Substitutions in a nanobody against a DUF4326 domain-containing protein

The target is a DUF4326 domain-containing protein from Actinomycetes: MAGKRLQQSRRRGGHLPPGAKSVAGTSRWANPYRPPSGQRSPEANAAAVAAYRKYLAEHPELVEQAREELAGHDLACYCAPDLPCHVDVLLEILASDTKETA

The starting nanobody, numbered sequentially along its chain, is: QVQLVESGGGSVQAGGSLRLSCAASGSISDLDVLGWFRQAPGKEREGVAALDTETRRTYYANSVKGRFTVSLDNAKNTVYLQMNSLKPEDTALYYCAAFQVYGYYPGKPDSSWYWGQGTQVTVSA

Predicted structure:
């Protein structure tokens, strides 16, 4: 079963649930094209996600590593749950690998 | 280059509805994100709604969620914003916007935002 998107806290003392993995900050799966601080919006976040998709298309080794390391885990980023985030791209990729097929 | 032209703005009483249109002059199929921003007098411009053209997912600012709907008509090269249950706080100049990623080069993507000139929405109490 594919993991879920979680929002992690920027506040001191915030923790992820057991088994969840952050894909933000210093993670190798962090979005290098995220908008500057203070530019959070549906449009800016969607633009950053679109750029992230093209970035991953050029880095198939990173996608393979994500399938190996992230599959089955809930994934966390800082974005508000109702905004698009690069974590959605990762979850889409991992969901295509969780199909039960012969 | 893409040119964006908004229409459909106007005055309406609180609780009313308006539908904004944004016609694109270039190929809308080459755009990655379509969306709406707004700016009220004395305030910073804020994002309202966005549509990812690849996944067709839509996203909304919390202040408009459940009341506004963004949609795309590819055949007409037009993006819409349906605004229901309007409040005086929705009064603003509304801008259509589009984002395109041209490619990836070492360091950062080559990308651009395109903006319309805006259409005024006024909601009276």
């Amino acid at each position: 079963m594919a993991g879920k998107r979680l929002q992690q806290s920027r506040r001191r003392g915030g923790h992820l649930p057991p088994g969840a993995k952050s894909v933000a900050g210093t993670s190798r799966w962090a979005n290098p094209y995220r908008p500057p601080s203070g530019q959070r919006s549906p449009e800016a976040n969607a633009a950053a996600v679109a750029a992230y998709r093209k970035y991953l298309a050029e880095h198939p080794e990173l996608v393979e590593q994500a399938r190996e390391e992230l599959a089955g885990h809930d994934l966390a980023c800082y974005c508000a749950p109702d905004l698009p985030c690069h974590v959605d791209v990762l979850l889409e990729i991992l969901a295509s690998d969780t199909k039960e097929t012969a | 280059q893409v040119q964006l032209v908004e229409s459909g703005g106007g005055s309406v009483q609180a609780g009313g509805s308006l539908r904004l249109s944004c016609a694109a002059s270039g190929s809308i199929s080459d755009l990655d994100v379509l969306g709406w921003f707004r700016q009220a007098p004395g305030k910073e411009r804020e994002g309202v709604a966005a549509l990812d053209t690849e996944t067709r997912r839509t996203y909304y600012a919390n202040s408009v969620k459940g009341r506004f709907t963004v949609s795309l008509d590819n055949a007409k090269n037009t993006v819409y914003l349906q605004m229901n249950s309007l409040k005086p706080e929705d009064t603003a100049l509304y801008y259509c916007a589009a984002f395109q990623v041209y490619g990836y080069y070492p360091g950062k993507p080559d990308s651009s935002w395109y903006w319309g000139q805006g259409t005024q929405v006024t909601v009276s109490a």

Every structure and effect described here comes from computational prediction, and none has been confirmed by experiment.

The first step is Y59W+F99Q+V101R, and the prediction for binding is unfavorable. In the starting design, Y59 in CDR2 rests on the target's loop residues L83 and P84. In CDR3, F99 lies against the target's A47, and V101 against its A51 and K54. The variant has no reliable bound pose, so its new contacts are unknown. Glutamine puts a polar group over a small nonpolar patch, arginine brings positive charge near a lysine, and tryptophan needs more room than tyrosine. Any of these could be responsible, and the starting design stays.

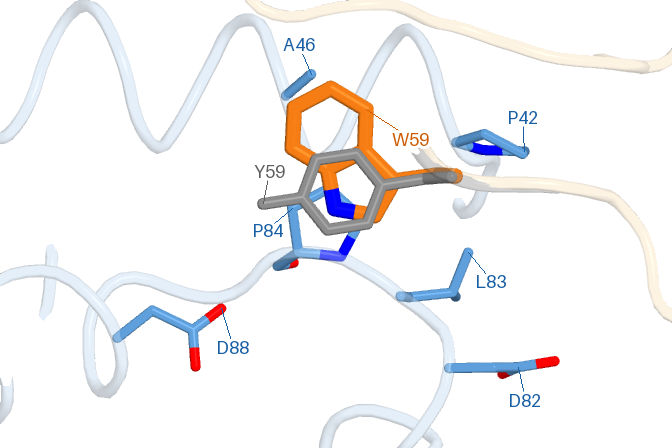
Y59W laid onto the earlier pose near the target's D82, L83 and P84, with the old side chain in gray, the new one in orange and target residues in blue. The close-ups each come from a single predicted structure, whose polar contacts are dashed; some don't hold up in repeat predictions, and the text doesn't count them.

If V33S+A50L+D52W is introduced into the starting binder, binding is predicted to weaken. The binder's V33 in CDR1 touches the target's A46. In CDR2, the binder's A50 fits against the target's P42 and E43, and D52 forms a salt bridge with the target's R53. The model cannot place the variant with confidence. Serine gives up a nonpolar contact, while leucine and tryptophan may crowd the beginning of the target helix.

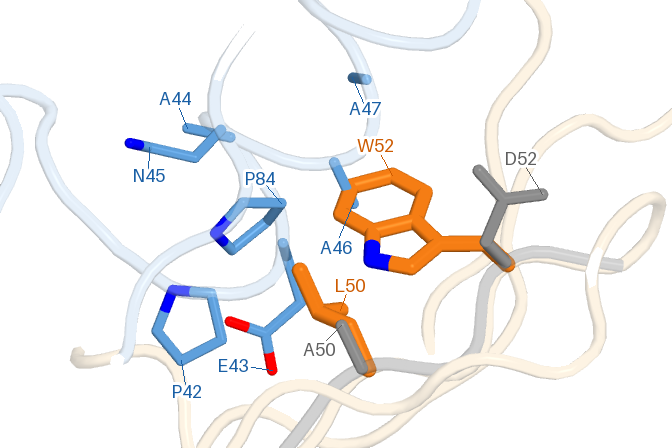
D52W and A50L laid onto the earlier pose, near the target's P42, E43, A46 and P84.

The model estimates that G35K+F99Y+K108V diminishes binding. The binder's G35 in CDR1 only grazes the target's E43, and K108 in CDR3 is just as marginal against the target's Y33. A lysine at 35 might seem a natural partner for the glutamate, but no dependable pose emerges. The binder's F37, W113 and backbone already surround E43, so there may be no room for a long side chain. Tyrosine at 99 also adds a hydroxyl near the target's A47, where it may lack a partner.

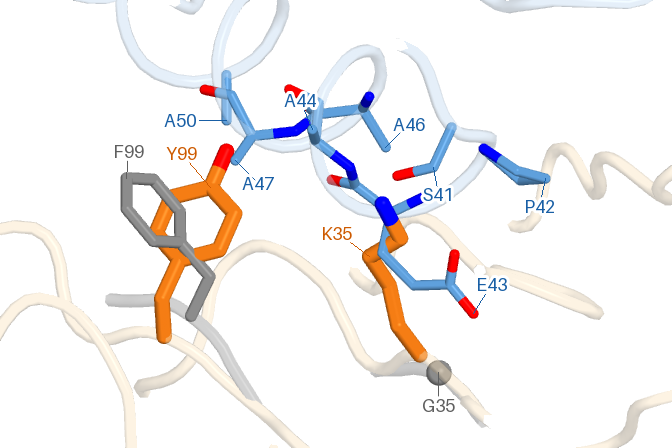
F99Y and G35K laid onto the earlier pose, near the target's E43, A46, A47 and A50.

Given G35D+D52V+R57G, the binder will likely bind the target worse. Again the complex is too uncertain to read. Aspartate at 35 would put a negative charge beside the target's E43, valine at 52 cannot pair with its R53, and glycine at 57 in CDR2 removes a faint contact with its E92. Both charges have now appeared at 35 in losing variants, which hints that space matters more than charge there.

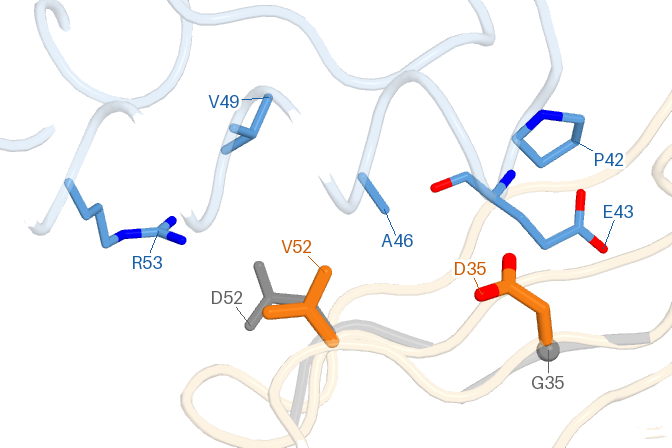
G35D and D52V laid onto the earlier pose, near the target's E43, A46 and R53.

For D52E+V101E+P109M, the computed effect is unfavorable. Glutamate at 52 keeps the charge that pairs with the target's R53, and glutamate at 101 could in principle reach its K54, yet the variant finds no convincing pose. One possible cost is a carboxylate over the target's A51, where valine offers a nonpolar surface. Methionine also replaces the rigid CDR3 proline that leans on the target's Y33.

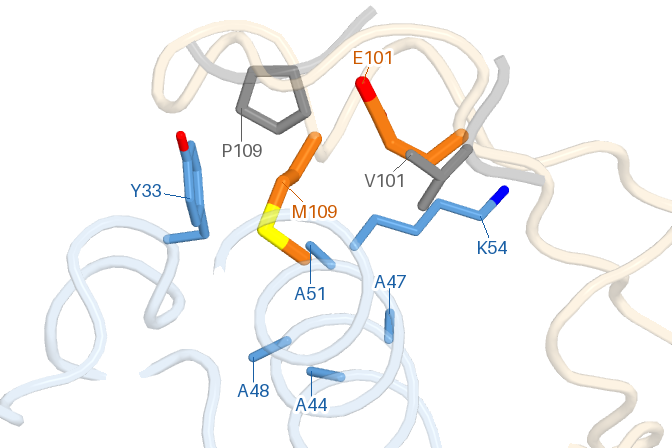
P109M and V101E laid onto the earlier pose, near the target's Y33, A47, A51 and K54.

If A50E+V101A is introduced, binding is expected to weaken. No trustworthy pose results here either. Glutamate at binder position 50 would sit against the target's P42 and the like-charged E43, while alanine at 101 would cover less of the target's A51 and K54. Taken with the earlier variants, this suggests that 50 suits a small side chain and 101 a medium nonpolar one, although neither has been changed alone.

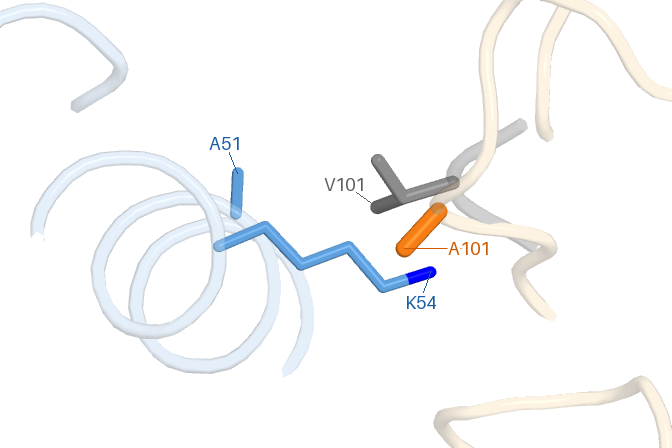
V101A laid onto the earlier pose, beside the target's A51 and K54.

The model estimates that D32S+V33A+R57Y reduces binding. In the starting design, D32 in CDR1 forms a salt bridge with the target's K54, and V33 covers the target's A46. Serine removes the charge and alanine trims the nonpolar contact, while tyrosine replaces an arginine that scarcely reaches the target's E92. Without a credible pose, the effects cannot be separated. The starting design remains the best design so far.

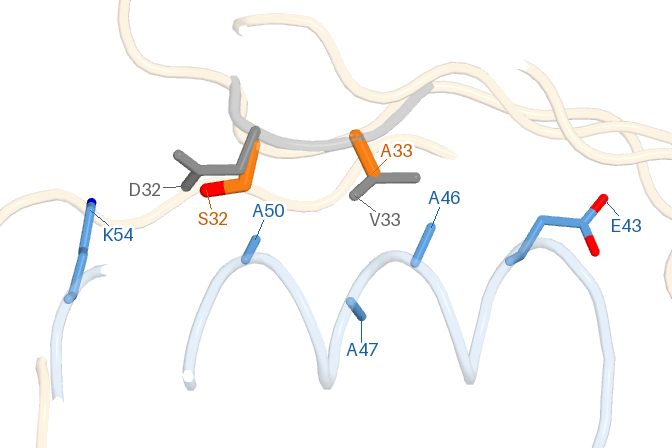
D32S and V33A laid onto the earlier pose, near the target's A46, A50 and K54.

Given P109F+S111N in CDR3, the binder is predicted to bind the target better. Where P109 touches the target's Y33, F109 spreads across the target's P35, P36, A44 and A47. Prolines and alanines offer nonpolar surfaces that suit an aromatic ring, which probably explains the gain, even though the binder's Y104 loses its contact with the target's Y55. Position 111 has no lasting target contact as either serine or asparagine, but an indirect contribution is possible. Both substitutions are carried forward in the best design so far.

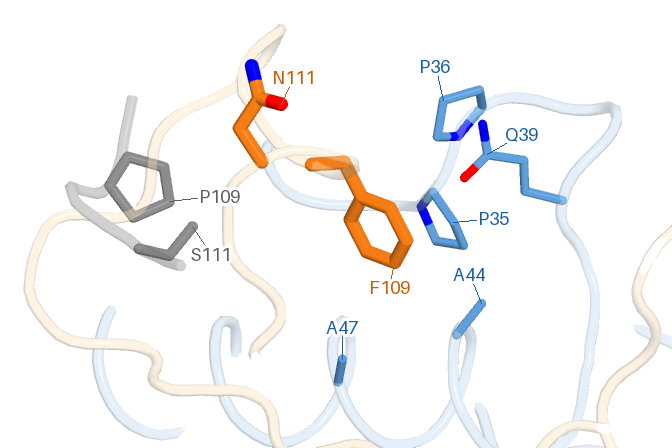
P109F and S111N, with the old binder laid onto the new pose, near the target's P35, P36, Q39, A44 and A47.

The prediction for D52P+Q100R+Y102R is strongly favorable. In the preceding design, the binder's D52 only brushes the target's A50 and R53, and P52 in turn only brushes A46. Positions 100 and 102 in CDR3 hold no steady contact before or after. Elsewhere, F109 gains the target's Q39, and the binder's R57 loses a salt bridge it had formed with the target's E92. These contacts do not explain so large a gain. Proline may stiffen CDR2, or the arginines may alter the shape of CDR3. The result does show that an acid at 52 is dispensable in this design, so the earlier losses cannot simply be blamed on its salt bridge. All three substitutions are kept.

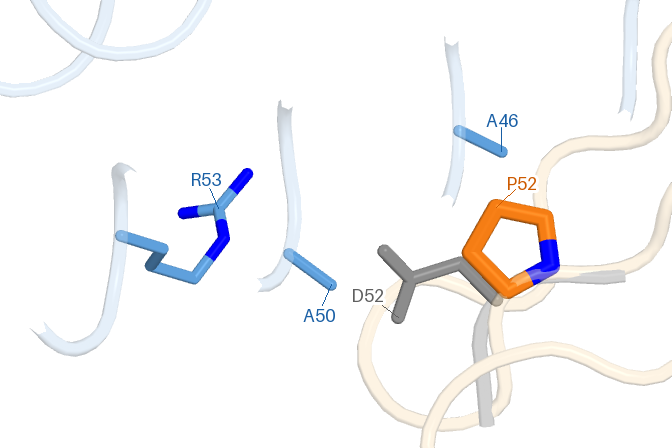
D52P near the target's A46, A50 and R53.

If D110N+S112E is introduced into the best design so far, binding is predicted to weaken sharply. The binder's D110 forms a hydrogen bond with the target's Q39, whereas N110 has no stable contact. Position 112 stays clear of the target in both designs. The rest of CDR3 shifts as well: Y104 loses the target's A51 and a hydrogen bond to the Y33 backbone while gaining Y55, and F109 exchanges P36 for Y33. Moving the negative charge along the loop may change how the loop sits, and the new contacts evidently do not compensate. The pair is dropped.

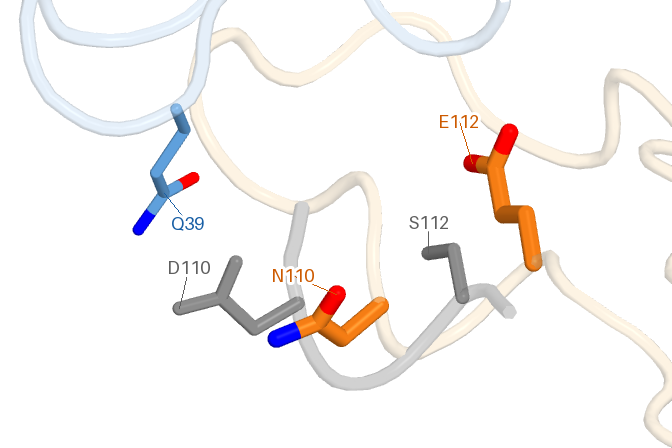
D110N and S112E, with the target's Q39.

The model estimates that T55V+Y59R greatly diminishes binding. The binder's T55 in CDR2 hardly meets the target's R53, while Y59 lies against the target's P42, L83 and P84. The variant cannot be placed reliably. Position 59 is the likelier cause, since a flexible, charged arginine is a poor replacement for a flat ring on a patch of proline and leucine. Neither substitution is kept.

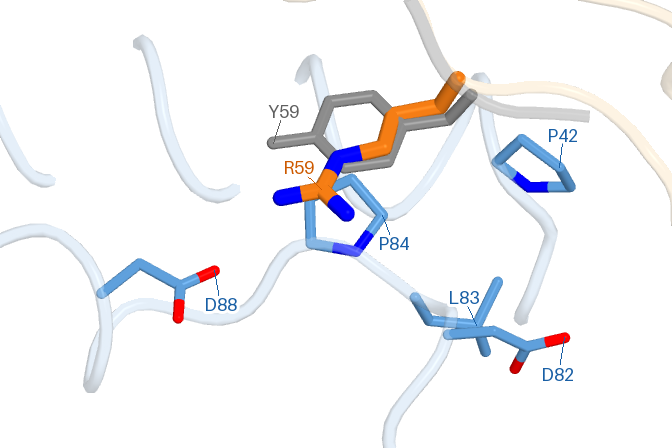
Y59R near the target's P42, D82, L83 and P84.

Given D32G+E54F, the binder will likely bind the target worse. The binder's E54 in CDR2 is at the edge of the target's R53, whereas F54 lies across the target's V49, A50 and R53, and P52 settles against A46. Meanwhile G32 gives up the salt bridge with the target's K54 and only skims its A50. The added nonpolar contact brings no net gain. Removing the side chain at 32 may loosen CDR1, or the ring at 54 may fit less well than its contacts suggest. The best design so far is unchanged.

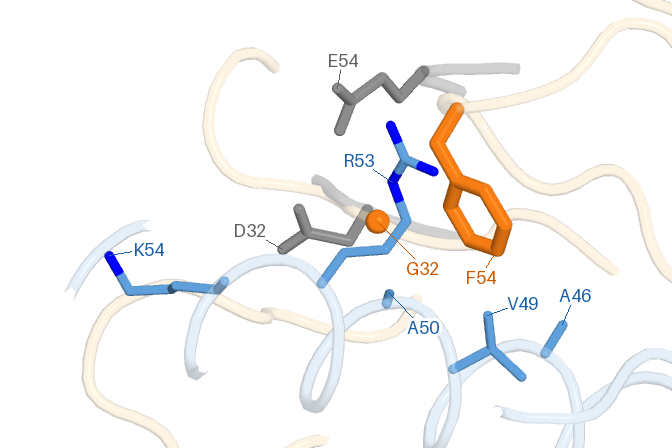
E54F and D32G near the target's V49, A50, R53 and K54.

For L31F+E54T+P106G, the computed effect is favorable. The compact T54 rests against the target's R53, which glutamate hardly reaches. Position 31 in CDR1 has no steady target contact either way, and G106 in CDR3 gives up the proline's contact with the target's Y33. The binder's Y104 now meets the target's P32 and Y55 and loses its hydrogen bond to the Y33 backbone, perhaps because glycine lets the loop resettle. The binder's V33 loses the target's A47, and D32 trades its salt bridge with K54 for contact with the target's A50, so that bridge is not required for a better prediction. No single substitution can be credited, and all three are carried forward.

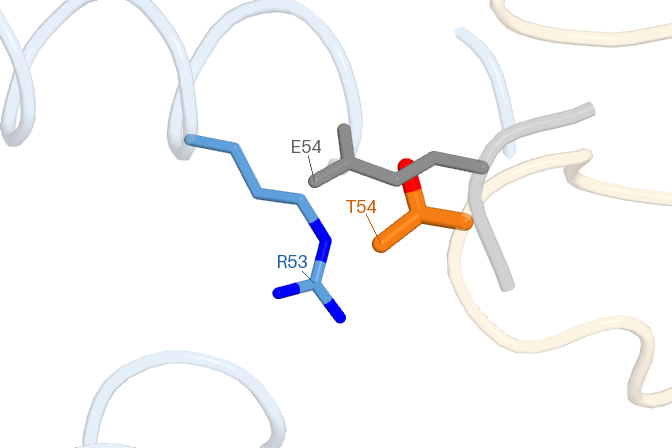
E54T beside the target's R53.

If V33K+G35N+R102H is introduced, binding is expected to weaken greatly. The binder's V33 sits on the target's A46, G35 is just within reach of its E43, and R102 only grazes its K54 and E58. The variant yields no dependable complex. Lysine would bring a long, charged side chain onto an alanine, and asparagine would fill the space that glycine leaves open. This agrees with the earlier losses at 33 and 35, though histidine may also undo whatever R102 contributes. The set is discarded.

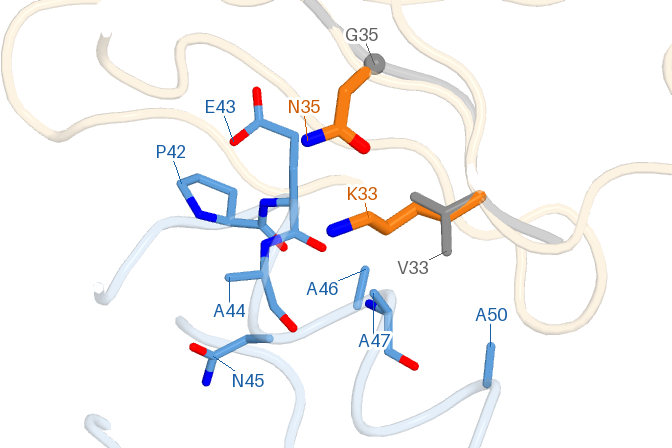
V33K and G35N laid onto the earlier pose, near the target's E43, A46 and A47.

The model estimates that Y59V+Y104D severely diminishes binding. In the best design so far, Y59 covers the target's L83 and P84. Y104 lies against the target's P32, Y55 and H59, and its backbone forms a hydrogen bond with the target's E58. Removing both rings leaves no convincing pose. Valine is nonpolar but may be too short, while aspartate loses the aromatic surface and brings negative charge near E58. Both tyrosines stay.

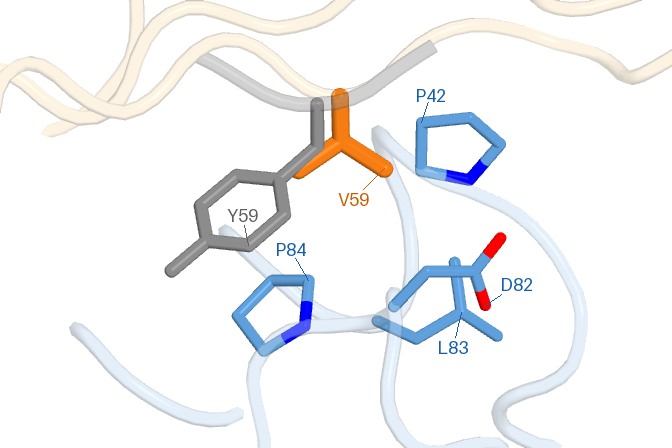
Y59V near the target's P42, L83 and P84.

Given T54Y+F99W, the binder is predicted to bind the target far worse. Locally the changes look attractive. Y54 keeps the target's R53, adds its V49 and A50, and forms a hydrogen bond to its A46 backbone. W99 keeps the target's A47 and A50 and exchanges Y33 for A51, while the binder's V33 and P52 gain the target's A47 and A46, respectively. However, Y104 loses the target's P32 and the hydrogen bond with E58, and F109 also loses P32. The larger rings may push CDR3 out of position. As with F54, an aromatic residue at 54 adds contacts in a variant that fares worse, and the pair is dropped.

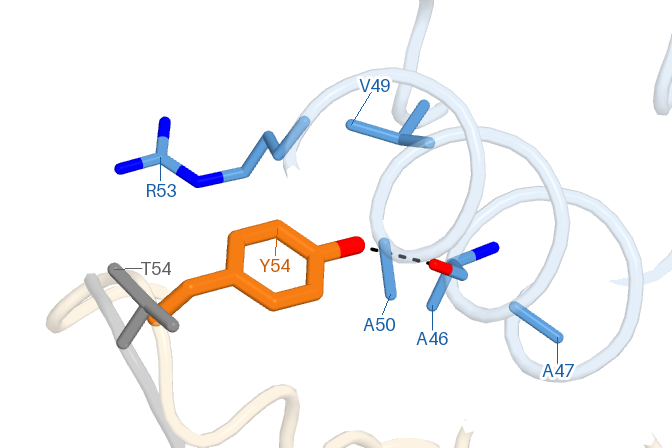
T54Y near the target's A46, V49, A50 and R53.

The best design overall carries L31F+D52P+E54T+Q100R+Y102R+P106G+P109F+S111N. It is predicted to bind far better than the starting design, with a confidently modelled interface: QVQLVESGGGSVQAGGSLRLSCAASGSISDFDVLGWFRQAPGKEREGVAALPTTTRRTYYANSVKGRFTVSLDNAKNTVYLQMNSLKPEDTALYYCAAFRVRGYYGGKFDNSWYWGQGTQVTVSA

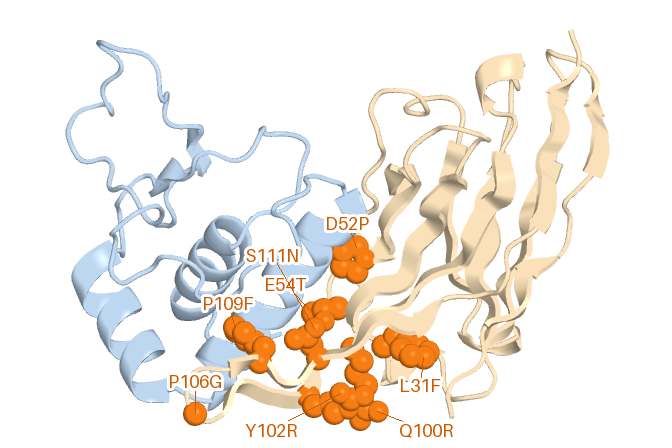
The whole final complex, with the target in pale blue, the binder in pale orange and the side chains that differ from the start as orange spheres.

The predictions favor a binder that covers the target's alanine-rich helix face with closely fitting nonpolar side chains. In the best design, V33 meets the target's A46, F99 its Y33, A47 and A50, and V101 its A50, A51 and K54. At the beginning of that helix, the target's E43 is held by the binder's F37, W113 and the backbone of V48 and A49. The small binder residues G35 and A50 appear to leave it the room it needs.

Aromatic side chains are favored on either side of the helix. The binder's Y59 covers the target's L83 and P84, with K65 forming a salt bridge to the nearby D82. In CDR3, Y104 meets the target's P32, Y55, E58 and H59, and F109 ends up against its P32, Y33, A51 and Y55. Near the target's R53, the predictions favor compact residues such as P52 and T54. D32, R100, R102 and D110 are worth keeping, although their roles are less clear.

The predictions argue against polar or charged replacements at 33 and 101, any of the tested side chains at 35, larger residues at 50, aromatic residues at 54, and replacing Y59, F99 or Y104. Every substitution was tested in combination, so these preferences are inferences. They suggest that salt bridges to the target's R53 and K54 can be given up, and that extra local contacts are worth little when CDR3 loses its fit.